# Nanobody variants against a putative transcriptional regulator

The target is a putative transcriptional regulator from Micrococcus.

Target sequence: MYPTPLTSDVARAGRALAQVGVGALAAAAGLEKEQLRRFEKGLADLRVDERLRLEKALRKYGVGLVPEDEFGGTGVRRIFTAEKSRRLEALENEGGPAYEDDI

Starting nanobody: EVQLVESGGGLVQPGGSLRLSCAASGFDILDTVYIGWVRRAPGKGEELVARILARYGTTSYADSVKGRFTISADISKNTAYLQMNSLRVEDTAVYYCARVVFDSGRRTYYGDYWGQGTLVTVSS

Structure prediction before any mutation:
Amino acid sequence: MYPTPLTSDVARAGRALAQVGVGALAAAAGLEKEQLRRFEKGLADLRVDERLRLEKALRKYGVGLVPEDEFGGTGVRRIFTAEKSRRLEALENEGGPAYEDDI
Amino acid sequence: EVQLVESGGGLVQPGGSLRLSCAASGFDILDTVYIGWVRRAPGKGEELVARILARYGTTSYADSVKGRFTISADISKNTAYLQMNSLRVEDTAVYYCARVVFDSGRRTYYGDYWGQGTLVTVSS
């Protein structure tokens, strides 16, 4: 139904922008940690429903998918400005989890 | 079920203004999709005149309407709008709201869901 499915490389880039660990993102998406890790590395697939949940989880962390258009291919972008993202991270009471994963 | 319902067409004199509405149902206009306005005039092909990616506020316009038409969205109403100012006789067409997808092979957009269209007539 949606024209732009979330690919492994775009998902990995999205988690990096979200500054969230693989475990936290997997939990938010209803995925197992290793399931997400393997998907990000291109070593396993996710079903369409799982990719949609991952996209929604990335949006929870302020990162959205950008569909292909005449200006460029599929990518990810912060939904909010850097200042607003900082406020949302503070409200969730989360430390700096991105440092704990290699991405 | 995806539906797009246009309204706001009518007869207007050159130099006038109209505002078209496109009420969407069956999907959220904040989804990662473009909403666009396509027009068809007698003897002419389709023209995508404007499109919006509502989540980011990203808009684009055909050269023929740039500076005169403005596309926008009201998230709370799940509705997109086309404000048409400084209308000209050549803007006369049936205007369709569509959910549009970029075809990279043809370097153009196509609609996967369309409204029924609303007639805009610009005449003295």
């Amino acid at each position: 139904m949606y024209p732009t499915p979330l690919t492994s490389d775009v998902a990995r880039a999205g988690r990096a922008l979200a500054q969230v660990g693989v475990g936290a993102l997997a939990a938010a998406a209803g995925l197992e940690k290793e399931q997400l890790r393997r998907f990000e590395k291109g070593l396993a697939d996710l079903r369409v429903d799982e990719r949609l949940r991952l996209e929604k989880a990335l949006r929870k962390y302020g990162v959205g998918l950008v569909p292909e258009d005449e200006f460029g291919g599929t990518g990810v972008r912060r939904i909010f400005t850097a200042e607003k993202s900082r406020r949302l991270e503070a409200l969730e009471n989360e430390g700096g989890p991105a440092y704990e994963d290699d991405i | 079920e995806v539906q797009l319902v246009e309204s706001g067409g009518g007869l207007v004199q050159p130099g006038g203004s109209l505002r078209l509405s496109c009420a969407a149902s069956g999907f959220d206009i904040l989804d990662t999709v473009y909403i666009g306005w396509v027009r068809r005039a007698p003897g002419k092909g389709e023209e995508l005149v404007a499109r919006i990616l509502a989540r980011y506020g990203t808009t684009s316009y055909a050269d023929s309407v740039k500076g005169r038409f403005t596309i926008s969205a009201d998230i709370s109403k799940n509705t997109a709008y086309l404000q048409m100012n400084s209308l000209r006789v050549e803007d006369t067409a049936v205007y369709y709201c569509a959910r549009v997808v970029f075809d990279s092979g043809r370097r153009t957009y196509y609609g996967d869901y369309w409204g029924q269209g609303t007639l805009v007539t610009v005449s003295s």

Every structure and binding effect described here is a computational prediction, not a measurement.

## The nanobody loops along target residues 64 to 70

We begin with Tyr56→Leu in the binder's CDR2 (numbering runs sequentially along each chain). Tyr56 hydrogen-bonds to the backbone of target Gly64 and Leu65, and rests against both, along with Val66, Arg77 and Ile79. Compared with the starting design, our first baseline, predicted binding is weaker. The variant cannot be placed reliably on the target, so we have no new contacts to inspect. Leucine lacks both the broad ring and the hydroxyl, and either loss could matter. Tyr56 stays.

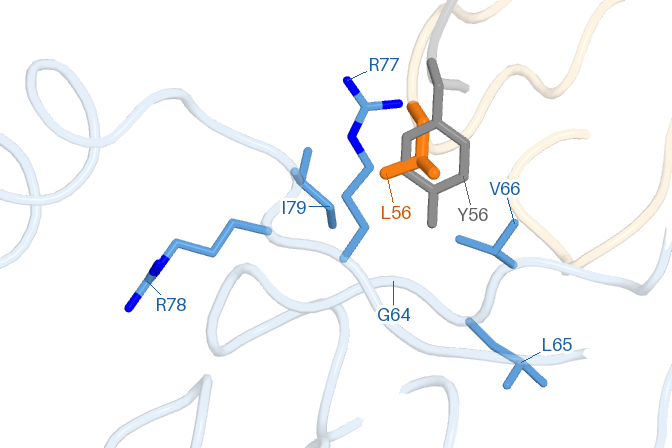
Tyr56→Leu near target Gly64, Leu65, Val66, Arg77 and Ile79, with the old side chain gray, the new one orange and target residues blue. Each close-up shows one of several predicted models, with close polar atoms joined by dashes; the text follows the consensus of the predictions, so the two can differ.

The next step pairs Tyr34→Lys in CDR1 with Phe102→Asn in CDR3. Tyr34 lies against target Pro67 and Asp69 and hydrogen-bonds to the latter, while Phe102 covers target Glu68, Asp69 and Glu70. Together the mutations are expected to lower affinity sharply, and neither is kept. No trustworthy complex emerges. Lysine might seem suited to this acidic stretch, but its charge apparently cannot make up for the removal of two rings. We cannot tell which mutation costs more.

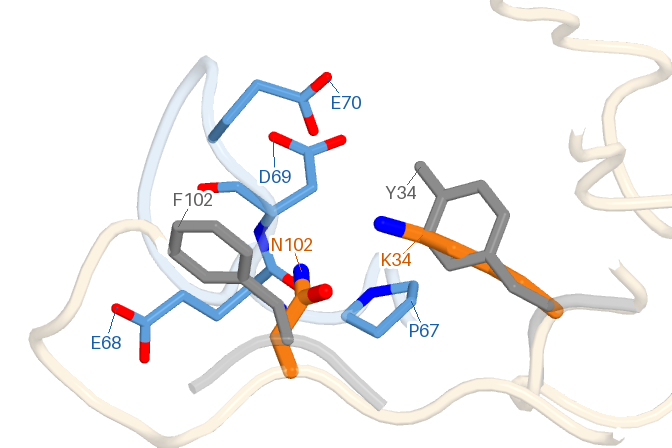
Tyr34→Lys and Phe102→Asn, laid onto the baseline pose beside target Pro67, Glu68, Asp69 and Glu70.

Thr32→Trp changes a CDR1 residue that hydrogen-bonds to target Glu55 and sits against Leu65, Val66 and Pro67. The variant's computed affinity falls far below the baseline, so threonine remains. Its placement is uncertain, but a large indole probably has no room where the small threonine fits.

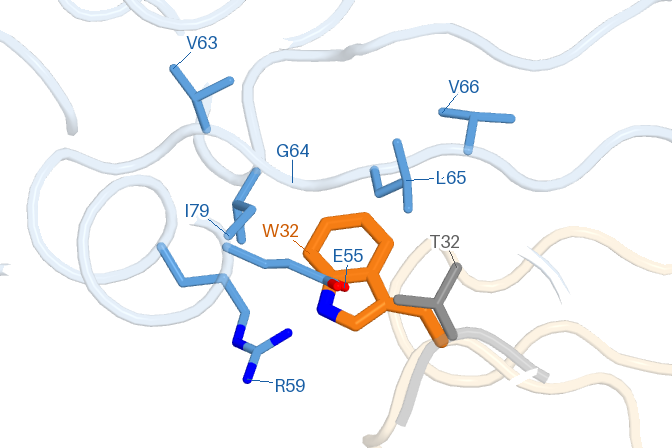
Thr32→Trp, laid onto the baseline pose near target Glu55, Arg59, Leu65 and Val66.

Arg99→Val replaces a CDR3 residue that only grazes target Met1. Engineered into the baseline, the mutation loosens predicted binding and is set aside. There is no dependable pose, and so faint a contact does not explain the loss. Arginine may help support the shape of the loop.

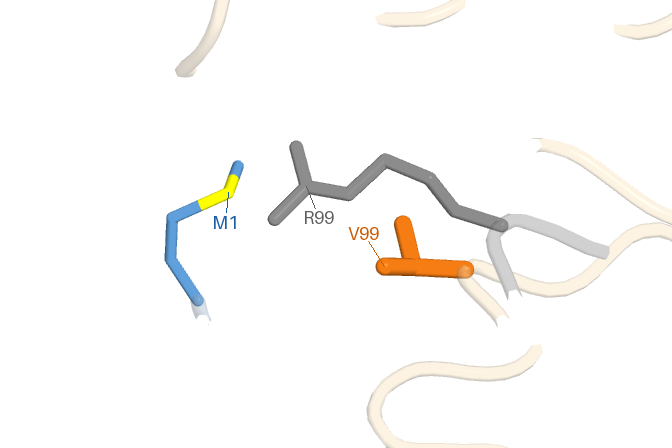
Arg99→Val beside target Met1.

Further along CDR3, Ser104→Glu alters a residue just within reach of target Glu68. Against the baseline, modelled binding is weaker, and serine stays. The geometry is unresolved, although repulsion between neighbouring carboxylates is a reasonable guess.

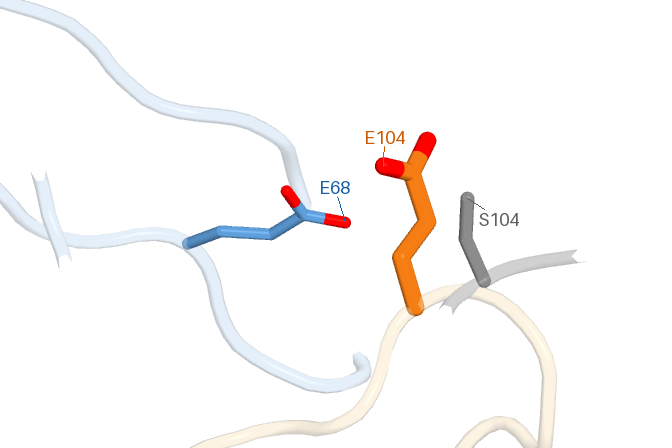
Ser104→Glu beside target Glu68.

Phe102→Asp changes only the ring that covers target Glu68, Asp69 and Glu70. This mutation is expected to lower affinity greatly and is dropped. No convincing arrangement is found. Aspartate probably pays twice, giving up a broad packing surface and bringing negative charge to three acidic residues.

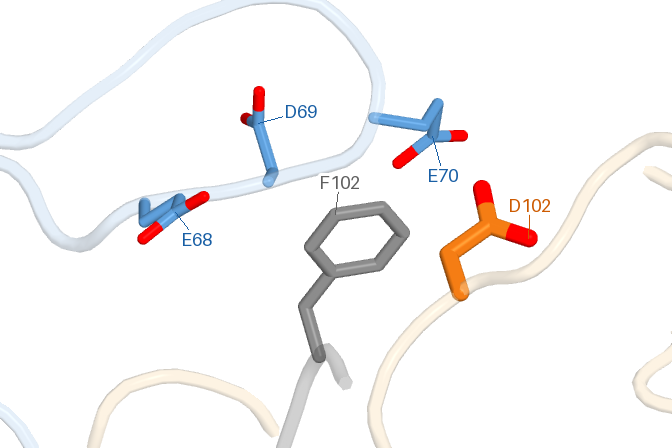
Phe102→Asp, superimposed on the baseline pose at target Glu68, Asp69 and Glu70.

In CDR2, Arg51→Gly removes the side chain that forms a salt bridge with target Glu70. Predicted affinity is much decreased relative to the baseline, which keeps its arginine. The variant has no reliable pose. Losing the charge pair is the simplest explanation, though glycine may also make the backbone more flexible.

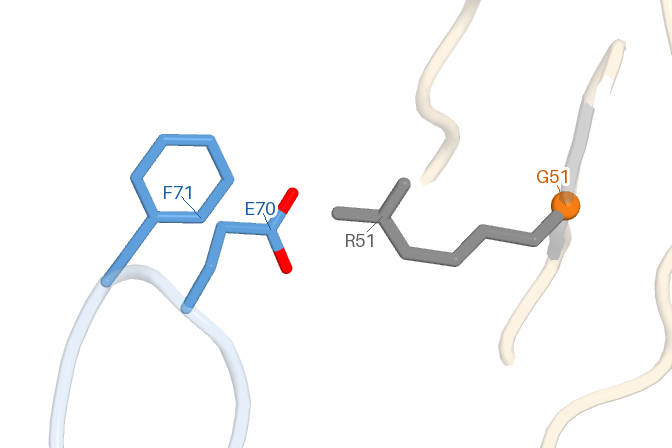
Arg51→Gly, laid onto the baseline pose near target Glu70 and Phe71.

Tyr109→Glu, in CDR3, replaces a residue that both leans on target Glu70 and hydrogen-bonds to it. Built into the baseline, it loosens modelled binding severely and is not retained. The new contacts are uncertain, but the chemistry suggests a reason: tyrosine can donate a hydrogen bond to a carboxylate, whereas a charged glutamate repels it.

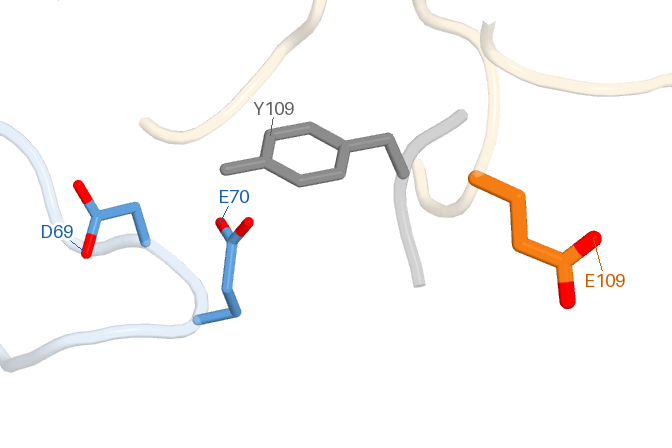
Tyr109→Glu, superimposed on the baseline pose beside target Asp69 and Glu70.

Now Thr32→Ser comes with Phe102→Trp. Recall that the threonine touches target Glu55 and Leu65 through Pro67, and the phenylalanine covers target Glu68 through Glu70. Versus the baseline, predicted binding is stronger, and the pair becomes part of the new baseline.

Ser32 rests on target Leu65 and hydrogen-bonds to its backbone, while binder Tyr56 stops packing against that leucine. Trp102 covers the same acidic stretch as before and adds a hydrogen bond to the backbone of target Asp69. A better fit for the small serine or the wider surface of the indole could each help, and this step cannot separate them.

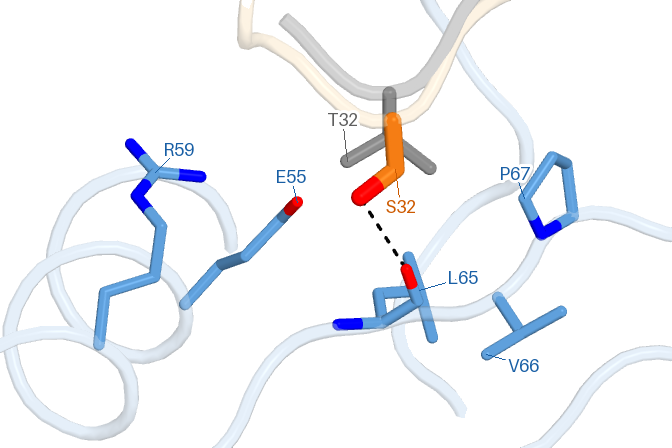
Thr32→Ser among target Glu55, Arg59, Leu65, Val66 and Pro67.

Trp102→His and Ser104→Lys follow together. In this baseline, Trp102 spans the target's acidic stretch and Ser104 hydrogen-bonds to target Glu68. The pair is expected to reduce affinity steeply, so both are discarded. No pose is secure enough to read. Histidine may offer too little surface, or lysine may fit poorly where serine made a short-range bond. Again, adding a positive charge near acids does not guarantee a gain.

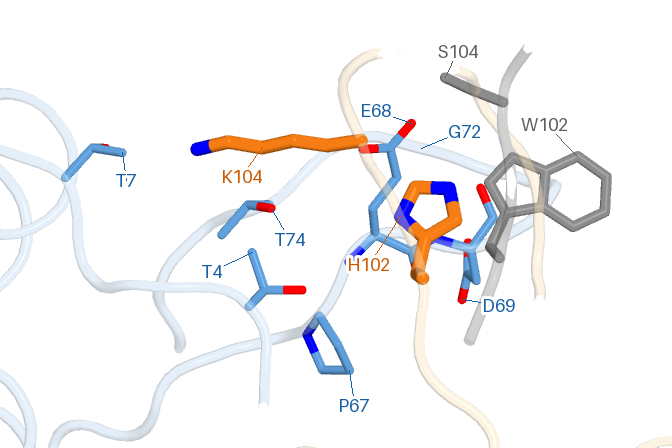
Trp102→His and Ser104→Lys, laid onto the baseline pose near target Thr4, Pro67, Glu68 and Asp69.

## CDR3 at the target's N-terminus and acidic loop

Asp112→Phe changes a CDR3 residue that merely brushes target Met1. The variant's computed affinity is increased relative to the baseline, and Phe112 is carried forward.

The ring settles against Met1, a plausible hydrophobic partner. Elsewhere, binder Ser32 gains contact with target Pro67, binder Tyr34 hydrogen-bonds to that proline's backbone, and binder Arg51 adds a salt bridge to target Asp69. Binder Tyr56 loses its hydrogen bond to target Leu65. The benefit may therefore reflect a resettling of the interface as well as local packing.

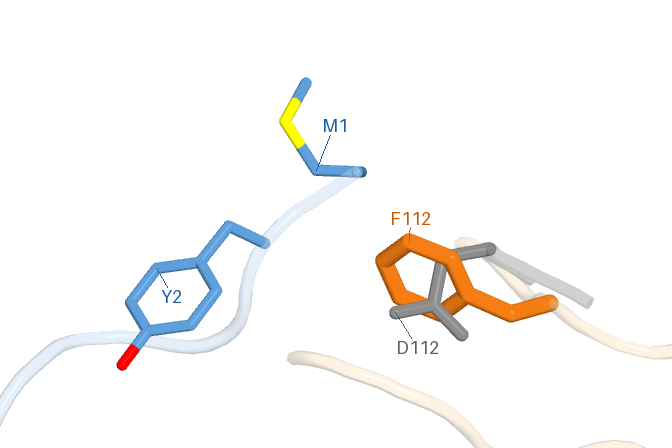
Asp112→Phe beside target Met1 and Tyr2.

The next step combines Tyr109→Asn with Phe112→Tyr, at residues touching target Glu70 and Met1, respectively. Introduced into the baseline, these mutations greatly loosen predicted binding, and neither is kept.

Asn109 makes no lasting contact, and Tyr112 lies against target Tyr2. Binder Tyr56 regains its bond to target Leu65, but binder Ser32 loses its contacts with target Glu55 and Pro67, and binder Tyr34 loses its bond to Pro67. Since Tyr109→Glu also fares badly, losing Tyr109 is a likely contributor, though Tyr112 may share the blame.

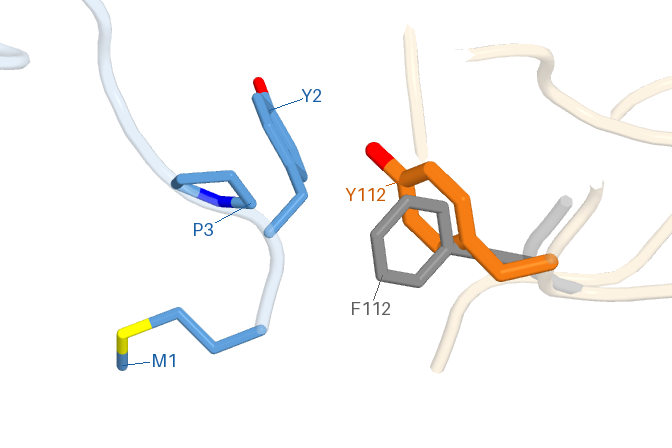
Phe112→Tyr beside target Met1, Tyr2 and Pro3.

Trp102→Tyr exchanges the indole that covers target Glu68 through Glu70 and bonds to the Asp69 backbone. Against the baseline, modelled binding is about equivalent, and tryptophan stays. Tyrosine covers the same residues without that hydrogen bond. This suggests that a broad aromatic face matters more here than the bond does.

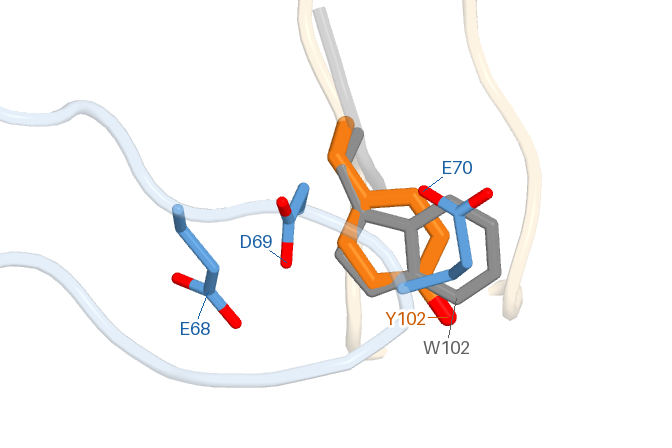
Trp102→Tyr against target Glu68, Asp69 and Glu70.

## Charged residues in CDR1 and CDR2

Arg55→Leu replaces a CDR2 residue that touches target Ile79 and sits close to the positive charge of target Arg59, in a helix. The mutation is expected to raise affinity and joins the baseline.

Leu55 lies against both Ile79 and Arg59, probably relieving repulsion while keeping nonpolar contact. Target Arg59 also gains a salt bridge with binder Asp28 and a hydrogen bond to the backbone of binder Leu30. Binder Asp31 now lies near the like-charged target Glu55, but any cost appears to be outweighed.

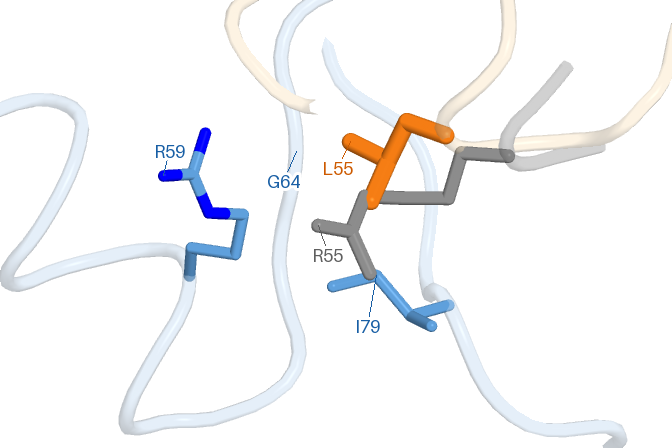
Arg55→Leu near target Arg59, Gly64 and Ile79.

Asp28→Lys and Arg51→Gly come next. Asp28 pairs with target Arg59, and Arg51 with target Asp69 and Glu70. This variant's predicted affinity is far below that of the baseline, which stands.

Neither new residue holds a steady contact. Binder Asp31 escapes target Glu55 but loses a salt bridge to target Lys56, and the backbone of binder Ser32 loses a bond to Glu55. Binder Tyr56 recovers its contacts with target Leu65. Broken charge pairs probably explain the result. Arg51→Gly is damaging alone in the starting design, so the cost of Asp28→Lys remains unknown.

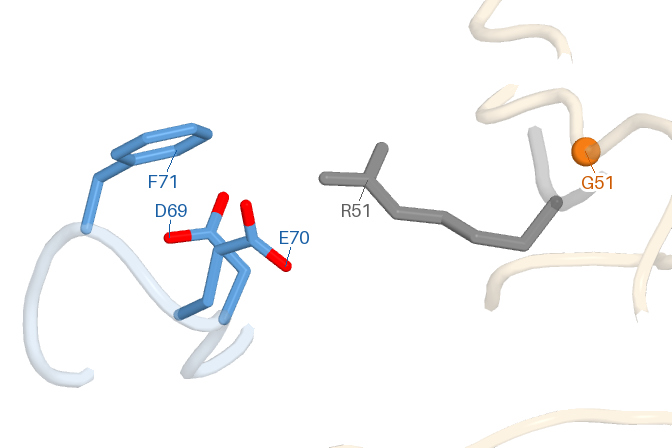
Arg51→Gly near target Asp69, Glu70 and Phe71.

## The surface around target Val66 and Pro67

Leu53→Gly in CDR2 is paired with Trp102→Ser. Leu53 rests on target Val66 and Pro67, and Trp102 on the adjoining acidic stretch. Placed in the baseline, the mutations loosen computed binding drastically and are rejected. The complex cannot be modelled with confidence. Stripping away two packing surfaces is the likely cause, although their shares cannot be separated.

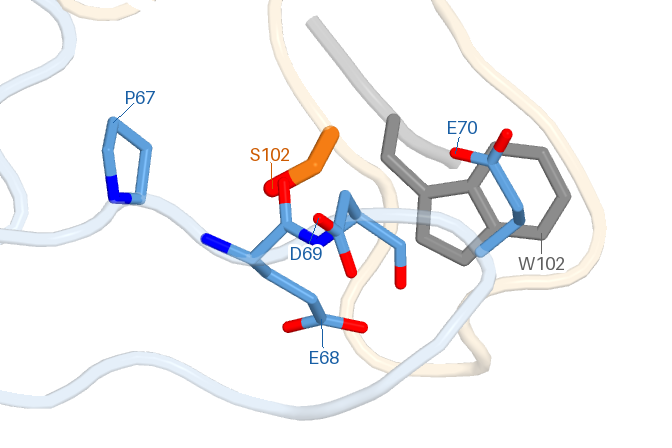
Trp102→Ser, laid onto the baseline pose at target Pro67, Glu68, Asp69 and Glu70.

Leu53→Ile puts an isomer in place of the leucine touching target Val66 and Pro67. Compared with the baseline, predicted binding is much weaker, so leucine stays.

Ile53 reaches Pro67 but not Val66. Binder Tyr56 regains its contacts with target Leu65, but target Pro67 loses its packing with binder Ser32 and its bond to binder Tyr34, and binder Arg51 lets go of target Asp69. Branching closer to the backbone may spoil the fit enough to disturb these neighbours.

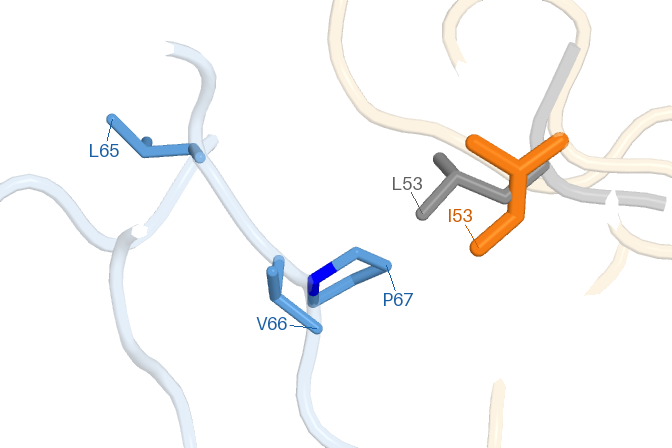
Leu53→Ile beside target Leu65, Val66 and Pro67.

Leu53→Phe offers the same Val66 and Pro67 surface an aromatic ring. It is expected to lower affinity and is not adopted. Phe53 also touches only Pro67. Binder Asp31 gains contact with target Leu52, but the same Ser32 and Tyr34 contacts with Pro67 disappear, as does a hydrogen bond from binder Ser60 to target Glu70. Shape appears to matter here beyond hydrophobicity alone.

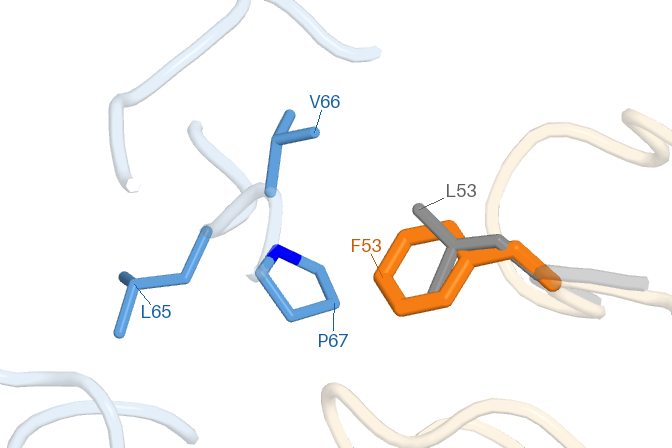
Leu53→Phe beside target Leu65, Val66 and Pro67.

## The interface as a whole

The best design of the series carries Thr32→Ser, Arg55→Leu, Phe102→Trp and Asp112→Phe. Its predicted binding is far better than that of the starting nanobody, and its interface is modelled with moderate confidence.

Final sequence: EVQLVESGGGLVQPGGSLRLSCAASGFDILDSVYIGWVRRAPGKGEELVARILALYGTTSYADSVKGRFTISADISKNTAYLQMNSLRVEDTAVYYCARVVWDSGRRTYYGFYWGQGTLVTVSS

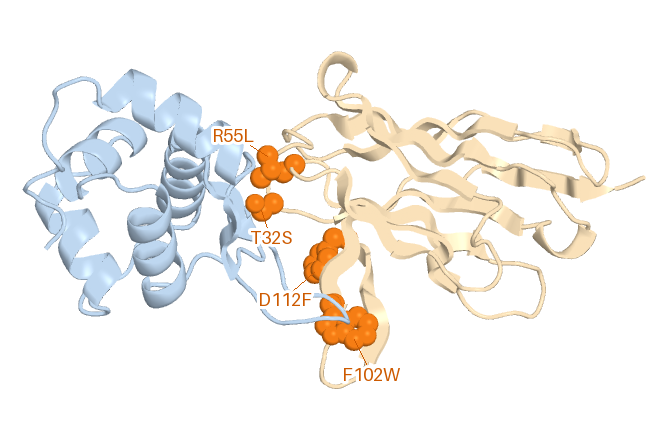
The final complex, with the target pale blue, the binder pale orange and the side chains that differ from the start as orange spheres.

The predictions favor a binder that meets the target's loop from Pro67 to Glu70 with aromatic surfaces and a well-placed positive charge. On the binder, that means Tyr34, Tyr109, a broad ring such as tryptophan or tyrosine at 102, and Arg51 for salt bridges, though Tyr34 is tested only in a pair. Along the neighbouring target strands, they favor binder Tyr56, leucine specifically at 53, and a small hydroxyl-bearing residue at 32.

Nonpolar side chains are preferred at two further binder positions: leucine at 55, against target Arg59 and Ile79, and phenylalanine at 112, which lies on target Tyr2 and Pro3 in the final model. Binder Arg99 is worth keeping despite its scant contact. The predictions argue against acidic residues at binder positions 102, 104 and 109, an arginine facing target Arg59, great bulk at 32, and trading the interface's rings for smaller side chains.